# A minibinder against a PadR family transcriptional regulator

Target, a PadR family transcriptional regulator: MTHDFLLAGLIPLHVLHHSVEGEIYGQAMLDELRHHGYRIGPGTLYPLLHRLEERGYLKAREERNGKTMRRYYRATPKGRTALEAVKPQVSELFSEVIQGDRHPPQRSRSRRRTTIGEPS

Starting binder: SDEEVRRVRSEADFILREFGDLLSPRAKRALESLYDANSEILDPEDFAAFFGSFLRGLEEILEARAAAQ

Predicted complex (target, then binder):
């Protein structure tokens, strides 16, 4: 999609969102993000998951899957609180800028610097 | 690198300065929150690539909206 780059700022939020609803492992998250149009690889996603864990937003458990270990992630209480705090802010930004939701402008028409003609 | 991160910060600051009148206070806080989250979570190269692309797209949208006013 031509505008997929606009979604890049939402990747950590998207990861947290899916980790609140239940446990998720890295490949499943990668597949989910790609399904939603993100252009993301494991070299970005796995370090992101690790940092979210280090910062206390996620916790992980490992489960043996044959000869390999699969790492599952779930949001911590801190992660859930952070998601809920950010959601209305992101919704506002998305409505005003990305979705084109229009509110009457309340900005000042006068810019004092632009009306005086002096070097500033 | 540090240069890449500083450039992304400069782009975010530019948007807030030049198009701040088009953004509610909540939207401005959301931009700062997204900046902080991405800068702390992504490697500098990925941060510049992904969040830098987000900022350029955001600037294009705000630029078009300002021109339509």
């Amino acid at each position: 999609m031509t505008h997929d780059f606009l979604l890049a700022g939402l990747i950590p939020l998207h990861v947290l969102h899916h980790s609140v609803e239940g446990e998720i492992y890295g490949q499943a998250m990668l597949d989910e993000l790609r399904h939603h149009g993100y252009r993301i690889g494991p070299g970005t996603l796995y370090p992101l998951l690790h940092r979210l864990e280090e910062r206390g937003y996620l916790k992980a458990r490992e489960e043996r899957n044959g000869k390999t270990m699969r790492r599952y992630y779930r949001a911590t209480p801190k992660g859930r609180t952070a998601l809920e705090a950010v959601k209305p802010q992101v919704s506002e930004l998305f409505s005003e800028v990305i979705q084109g939701d229009r509110h009457p402008p309340q900005r000042s028409r006068s810019r004092r610097r632009t009306t005086i003609g002096e070097p500033s | 690198s540090d240069e890449e991160v500083r450039r992304v910060r400069s782009e975010a600051d530019f948007i807030l300065r030049e198009f701040g009148d088009l953004l509610s206070p909540r939207a401005k806080r959301a931009l700062e929150s997204l900046y902080d989250a991405n800068s702390e979570i992504l490697d500098p190269e990925d941060f510049a690539a992904f969040f830098g692309s987000f900022l350029r797209g955001l600037e294009e949208i705000l630029e078009a909206r300002a021109a339509a006013q």

However plausible they seem, the structures and binding effects described here were computed, not measured.

## The binder's connecting loop and third helix

The first step was L42R, at a loop leucine that lay against target L48. Predicted binding was weaker, and the starting design remained the incumbent. The variant could not be placed reliably on the target. A long, charged side chain probably suited this nonpolar contact poorly.

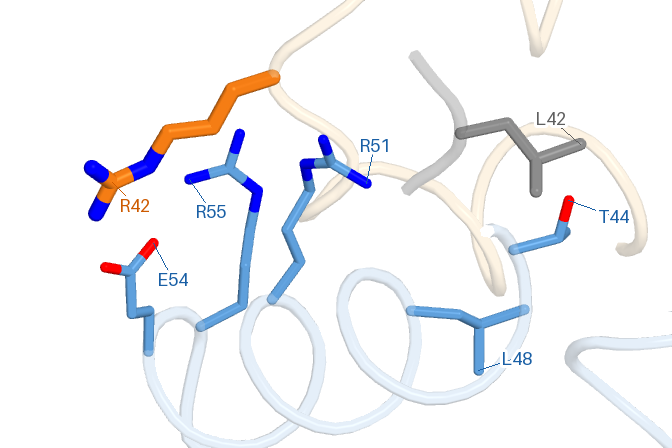
L42R near target L48, R51 and R55, with the old side chain in gray, the new one in orange and target residues in blue. Only one of the repeated predictions is pictured each time, with dashes for its possible hydrogen bonds; the text counts only contacts that most of the models share.

In helix 3, F51I replaced a phenylalanine that rested on target G9. The replacement was predicted to weaken binding and yielded no dependable model of the complex. Glycine leaves the helix backbone exposed, and a broad ring may have covered it better than a smaller aliphatic group could.

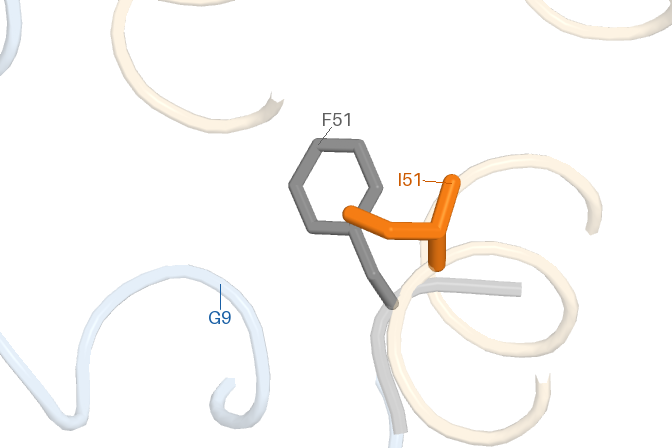
F51I beside target G9.

F50Y added a hydroxyl to the neighbouring ring, which touched target A8, I11 and T44. Predicted binding was much stronger, and this variant became the incumbent. The binder shifted, setting Y50 against target I11, P12 and L48. Binder A30 and L34 gained contacts with target E92 and V86, respectively, while binder S33 lost its hydrogen bond to target Q89. Tyrosine may have favored a better seating by keeping the aromatic surface while adding a polar tip.

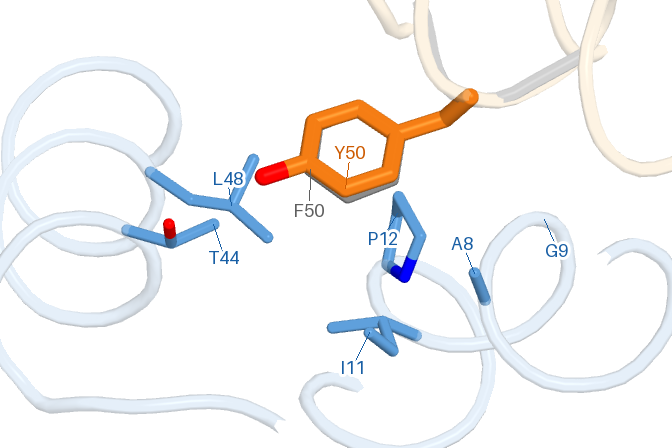
F50Y among target A8, I11, P12, T44 and L48.

R65K altered an arginine that touched target V97 and hydrogen-bonded to the backbone of target E96 and V97. It was expected to hurt binding greatly and was dropped. K65 still touched V97 but made neither hydrogen bond. Since the charge was unchanged, arginine's branched array of hydrogen-bond donors was probably what mattered.

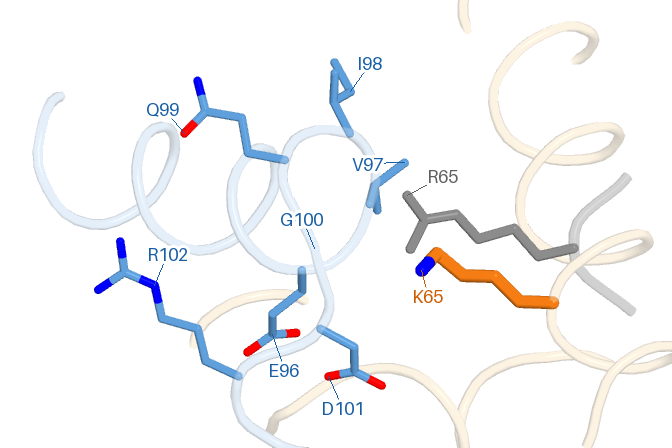
R65K near target E96, V97 and G100.

R56M put methionine in place of an arginine that leaned on target F5. Predicted binding fell far below the incumbent's. M56 found no lasting partner on the target, and the binder moved. Arginine's flat, charged end can interact favorably with an aromatic ring, which may have helped to hold the earlier arrangement.

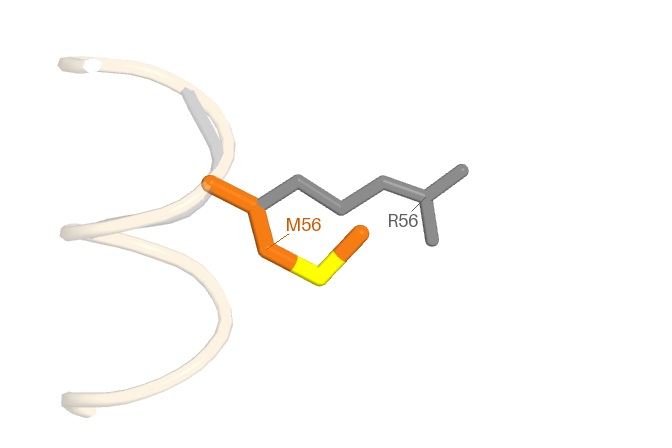
R56M, with no target residue near enough to be drawn.

## The loop and the neighbouring nonpolar surfaces

L42F returned to the loop leucine, which in the incumbent touched target P12. This step was predicted to weaken binding sharply. F42 reached target I11, P12, T44 and L48, and the binder changed position. The larger ring may have competed for the surface occupied by binder Y50, so wider contact at one residue need not have meant a better interface.

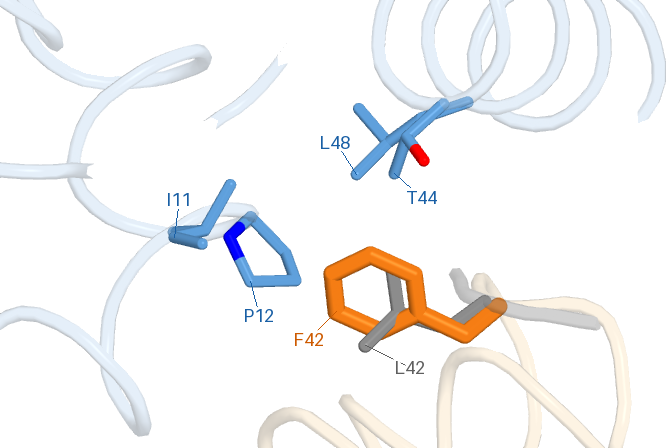
L42F with target I11, P12, T44 and L48.

In helix 2, L34I exchanged a leucine lodged among target V86, Q89, V90 and L93 for its isomer. Much weaker binding was predicted, with no trustworthy placement of the binder. Isoleucine branches closer to the backbone, which probably suited both this recess and the binder's helix less well.

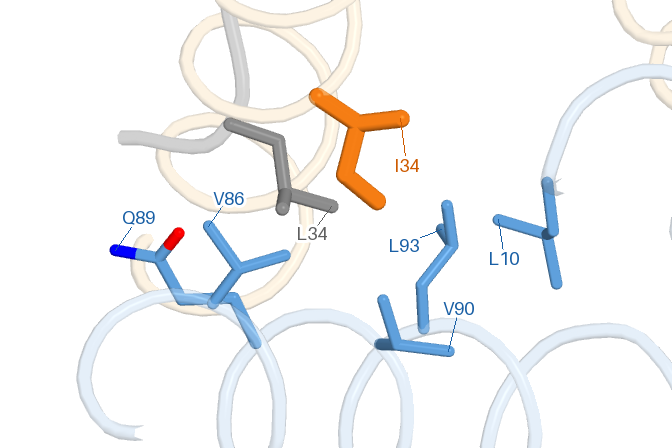
L34I among target L10, V86, Q89, V90 and L93.

D43P replaced a loop aspartate that only grazed target R51 and R55. The replacement was expected to hurt considerably. P43 made no persistent contact, and the binder settled differently. Proline may have distorted the loop, and the lost negative charge near the target's arginines could also have contributed.

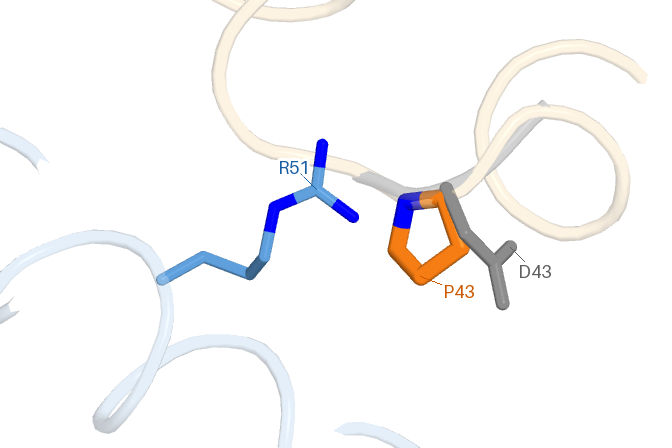
D43P near target R51.

R56K tried lysine in place of the arginine against target F5. Predicted binding was far weaker, and the geometry of the complex was uncertain. Taken with R56M, this suggested that neither a long chain nor a positive charge could stand in for arginine's guanidinium group.

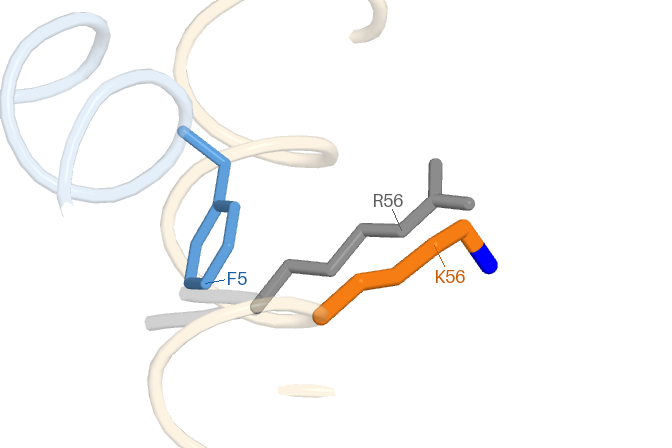
R56K beside target F5.

L42I moved the branch point of the loop leucine that touched target P12. It was predicted to weaken binding severely, leaving no reliable contacts to inspect. Arginine, phenylalanine and isoleucine had all fallen short here, which pointed to a need for leucine's shape as well as its nonpolar character.

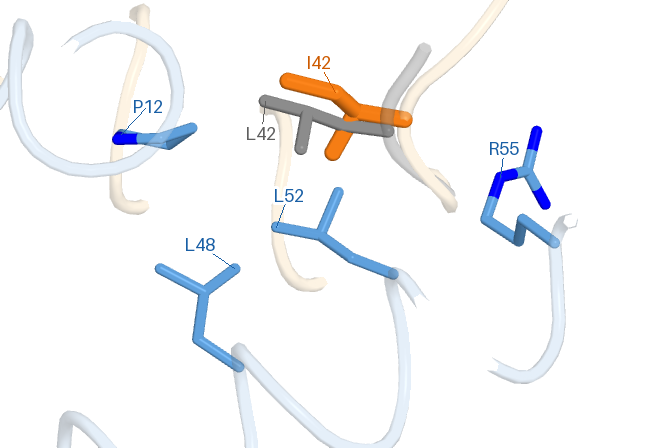
L42I near target P12, L48, L52 and R55.

F54Y added a hydroxyl to a helix 3 ring surrounded by target L6, G9, L10 and L93. Predicted binding dropped steeply, so the incumbent still carried F50Y alone. No convincing bound arrangement emerged. The likely cost was burying a polar group among leucines, where it would have had little room and no hydrogen-bond partner.

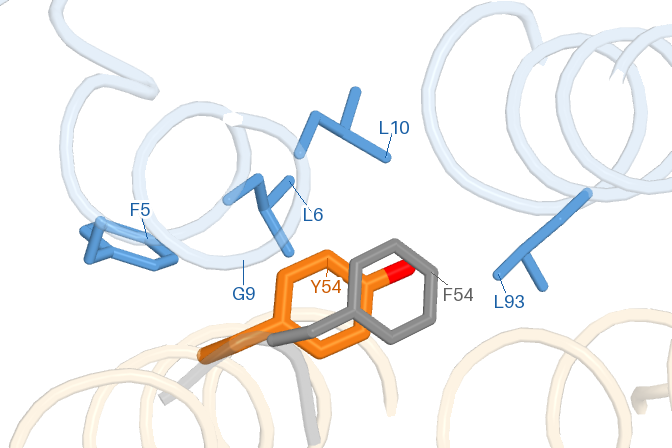
F54Y among target L6, G9, L10 and L93.

## Around the target's N-terminal helix

A37L enlarged a helix 2 alanine that made only glancing contact with target V86. The replacement was predicted to strengthen binding, and it joined F50Y in the incumbent. L37 lay against target P12 and L13, probably filling nonpolar space that alanine had left open. The binder also shifted: its S24 gained a hydrogen bond to target E92 and its A27 met target L93, while its L34 left target V86.

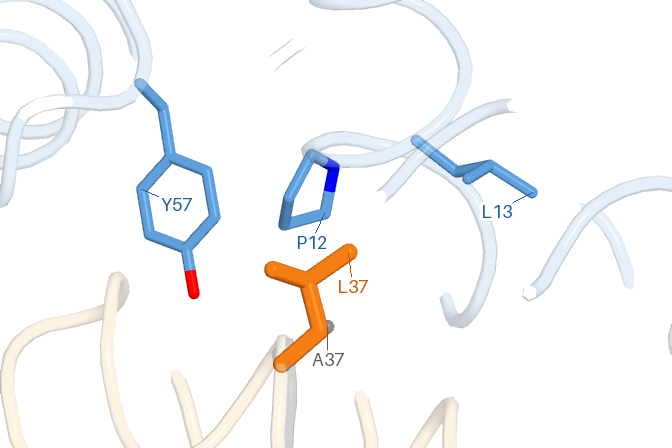
A37L with target P12, L13 and Y57.

E60M changed a helix 3 glutamate that had no sustained contact with the target. Predicted binding was weaker than the new incumbent's. Methionine made no lasting contact either, so the interface offered no explanation.

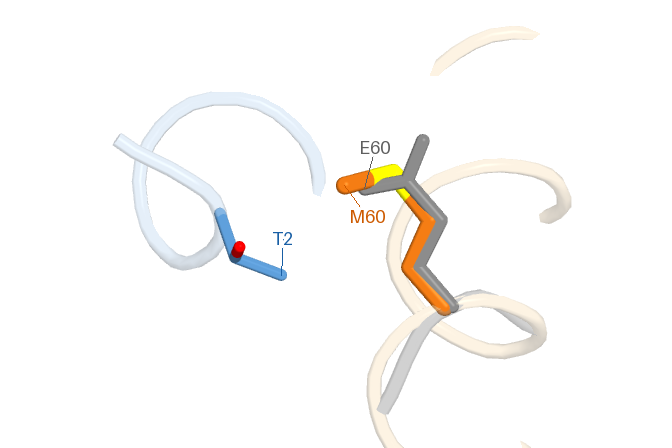
E60M near target T2.

F51A cut the ring over target G9 back to a methyl group. This was expected to hurt binding greatly, and the binder's position could not be established. As with F51I, the likely cause was the loss of a broad cover for the glycine, and the deeper cut carried the larger predicted penalty.

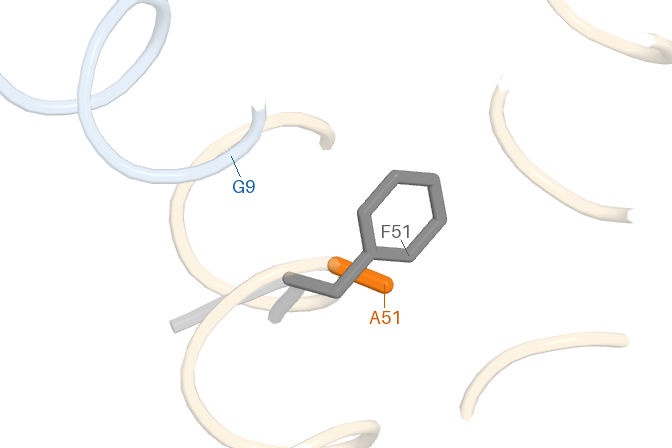
F51A beside target G9.

I61E introduced a charge where isoleucine touched target H3, L6 and V97. Predicted binding was essentially unchanged, and the incumbent kept isoleucine. E61 lay against target F5 and V97, while binder F54 gained contact with target A8. The position may have been open enough for glutamate's carbon chain to make contact while its charge stayed in water.

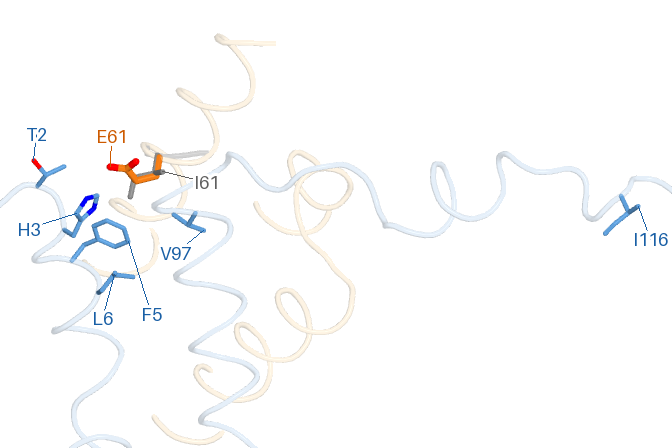
I61E with target H3, F5, L6 and V97.

S53L enlarged a helix 3 serine that just brushed target F5 and A8. It was expected neither to help nor to hurt, and was not retained. L53 made fuller contact with both residues, and binder S24 gained a backbone hydrogen bond to target H103. The contacts did not explain why these additions brought no benefit.

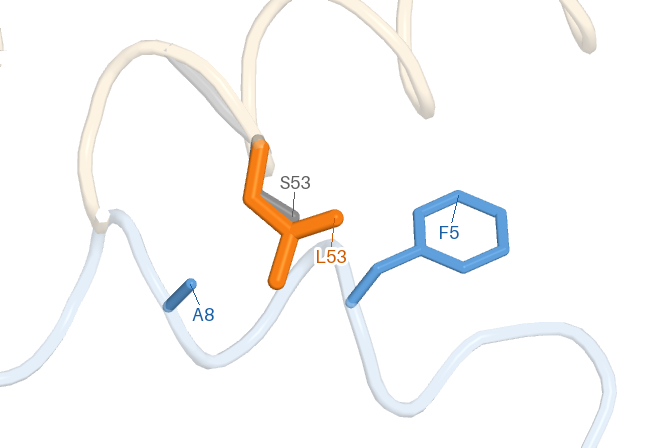
S53L beside target F5 and A8.

L37V shortened the leucine that spanned target P12 and L13. Predicted binding was much weaker, and leucine stayed. V37 reached only P12, while binder S33 lost contact with target V86 and binder E40 lost its hydrogen bond to target Y57. Like the original alanine, valine was probably too short to fill the site.

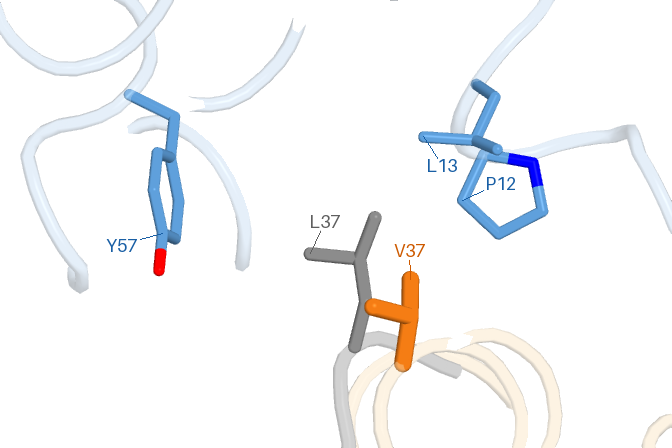
L37V with target P12, L13 and Y57.

## The interface as a whole

The best design carried F50Y and A37L, and its predicted binding was much stronger than that of the starting design. Its interface was modelled with confidence.

Final binder: SDEEVRRVRSEADFILREFGDLLSPRAKRALESLYDLNSEILDPEDFAAYFGSFLRGLEEILEARAAAQ

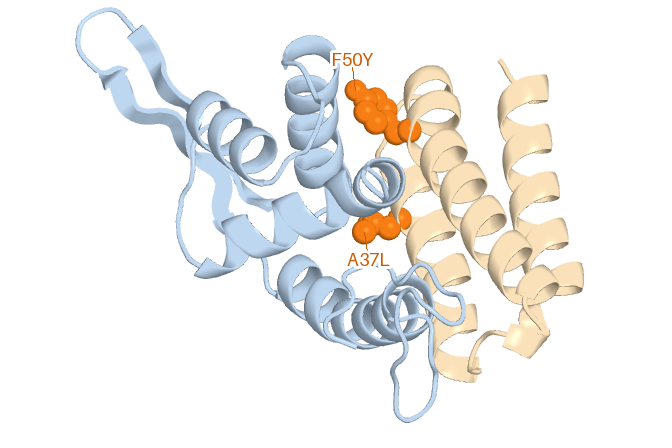
The whole final complex, with the target in pale blue, the binder in pale orange and binder L37 and Y50 as orange spheres.

The predictions favored a closely fitted nonpolar core. Along the target's N-terminal helix, this meant phenylalanine at binder positions 51 and 54, both over target G9, and a leucine at 37 long enough to reach target P12 and L13. Position 50 favored tyrosine, which in the final model touched target A8, I11 and T44 and hydrogen-bonded to the backbone of target R39. Leucine was preferred at binder 34, against target L10 and V90, and at binder 42, against target L48.

Around that core, the predictions favored arginine at binder 65, hydrogen-bonded to the backbone of target E96. They also favored keeping binder D43, R56 and E60, although none made steady target contact in the final model. Binder positions 53 and 61 each tolerated the one alternative tried.

The changes to avoid, on these predictions, were shrinking binder residues 37 or 51, adding a hydroxyl at 54, putting charge or extra bulk at 42, and placing proline at 43. Even leucine to isoleucine at 34 or 42, and arginine to lysine at 56 or 65, were strongly disfavored, suggesting that this target responded to side-chain shape as well as to polarity and charge.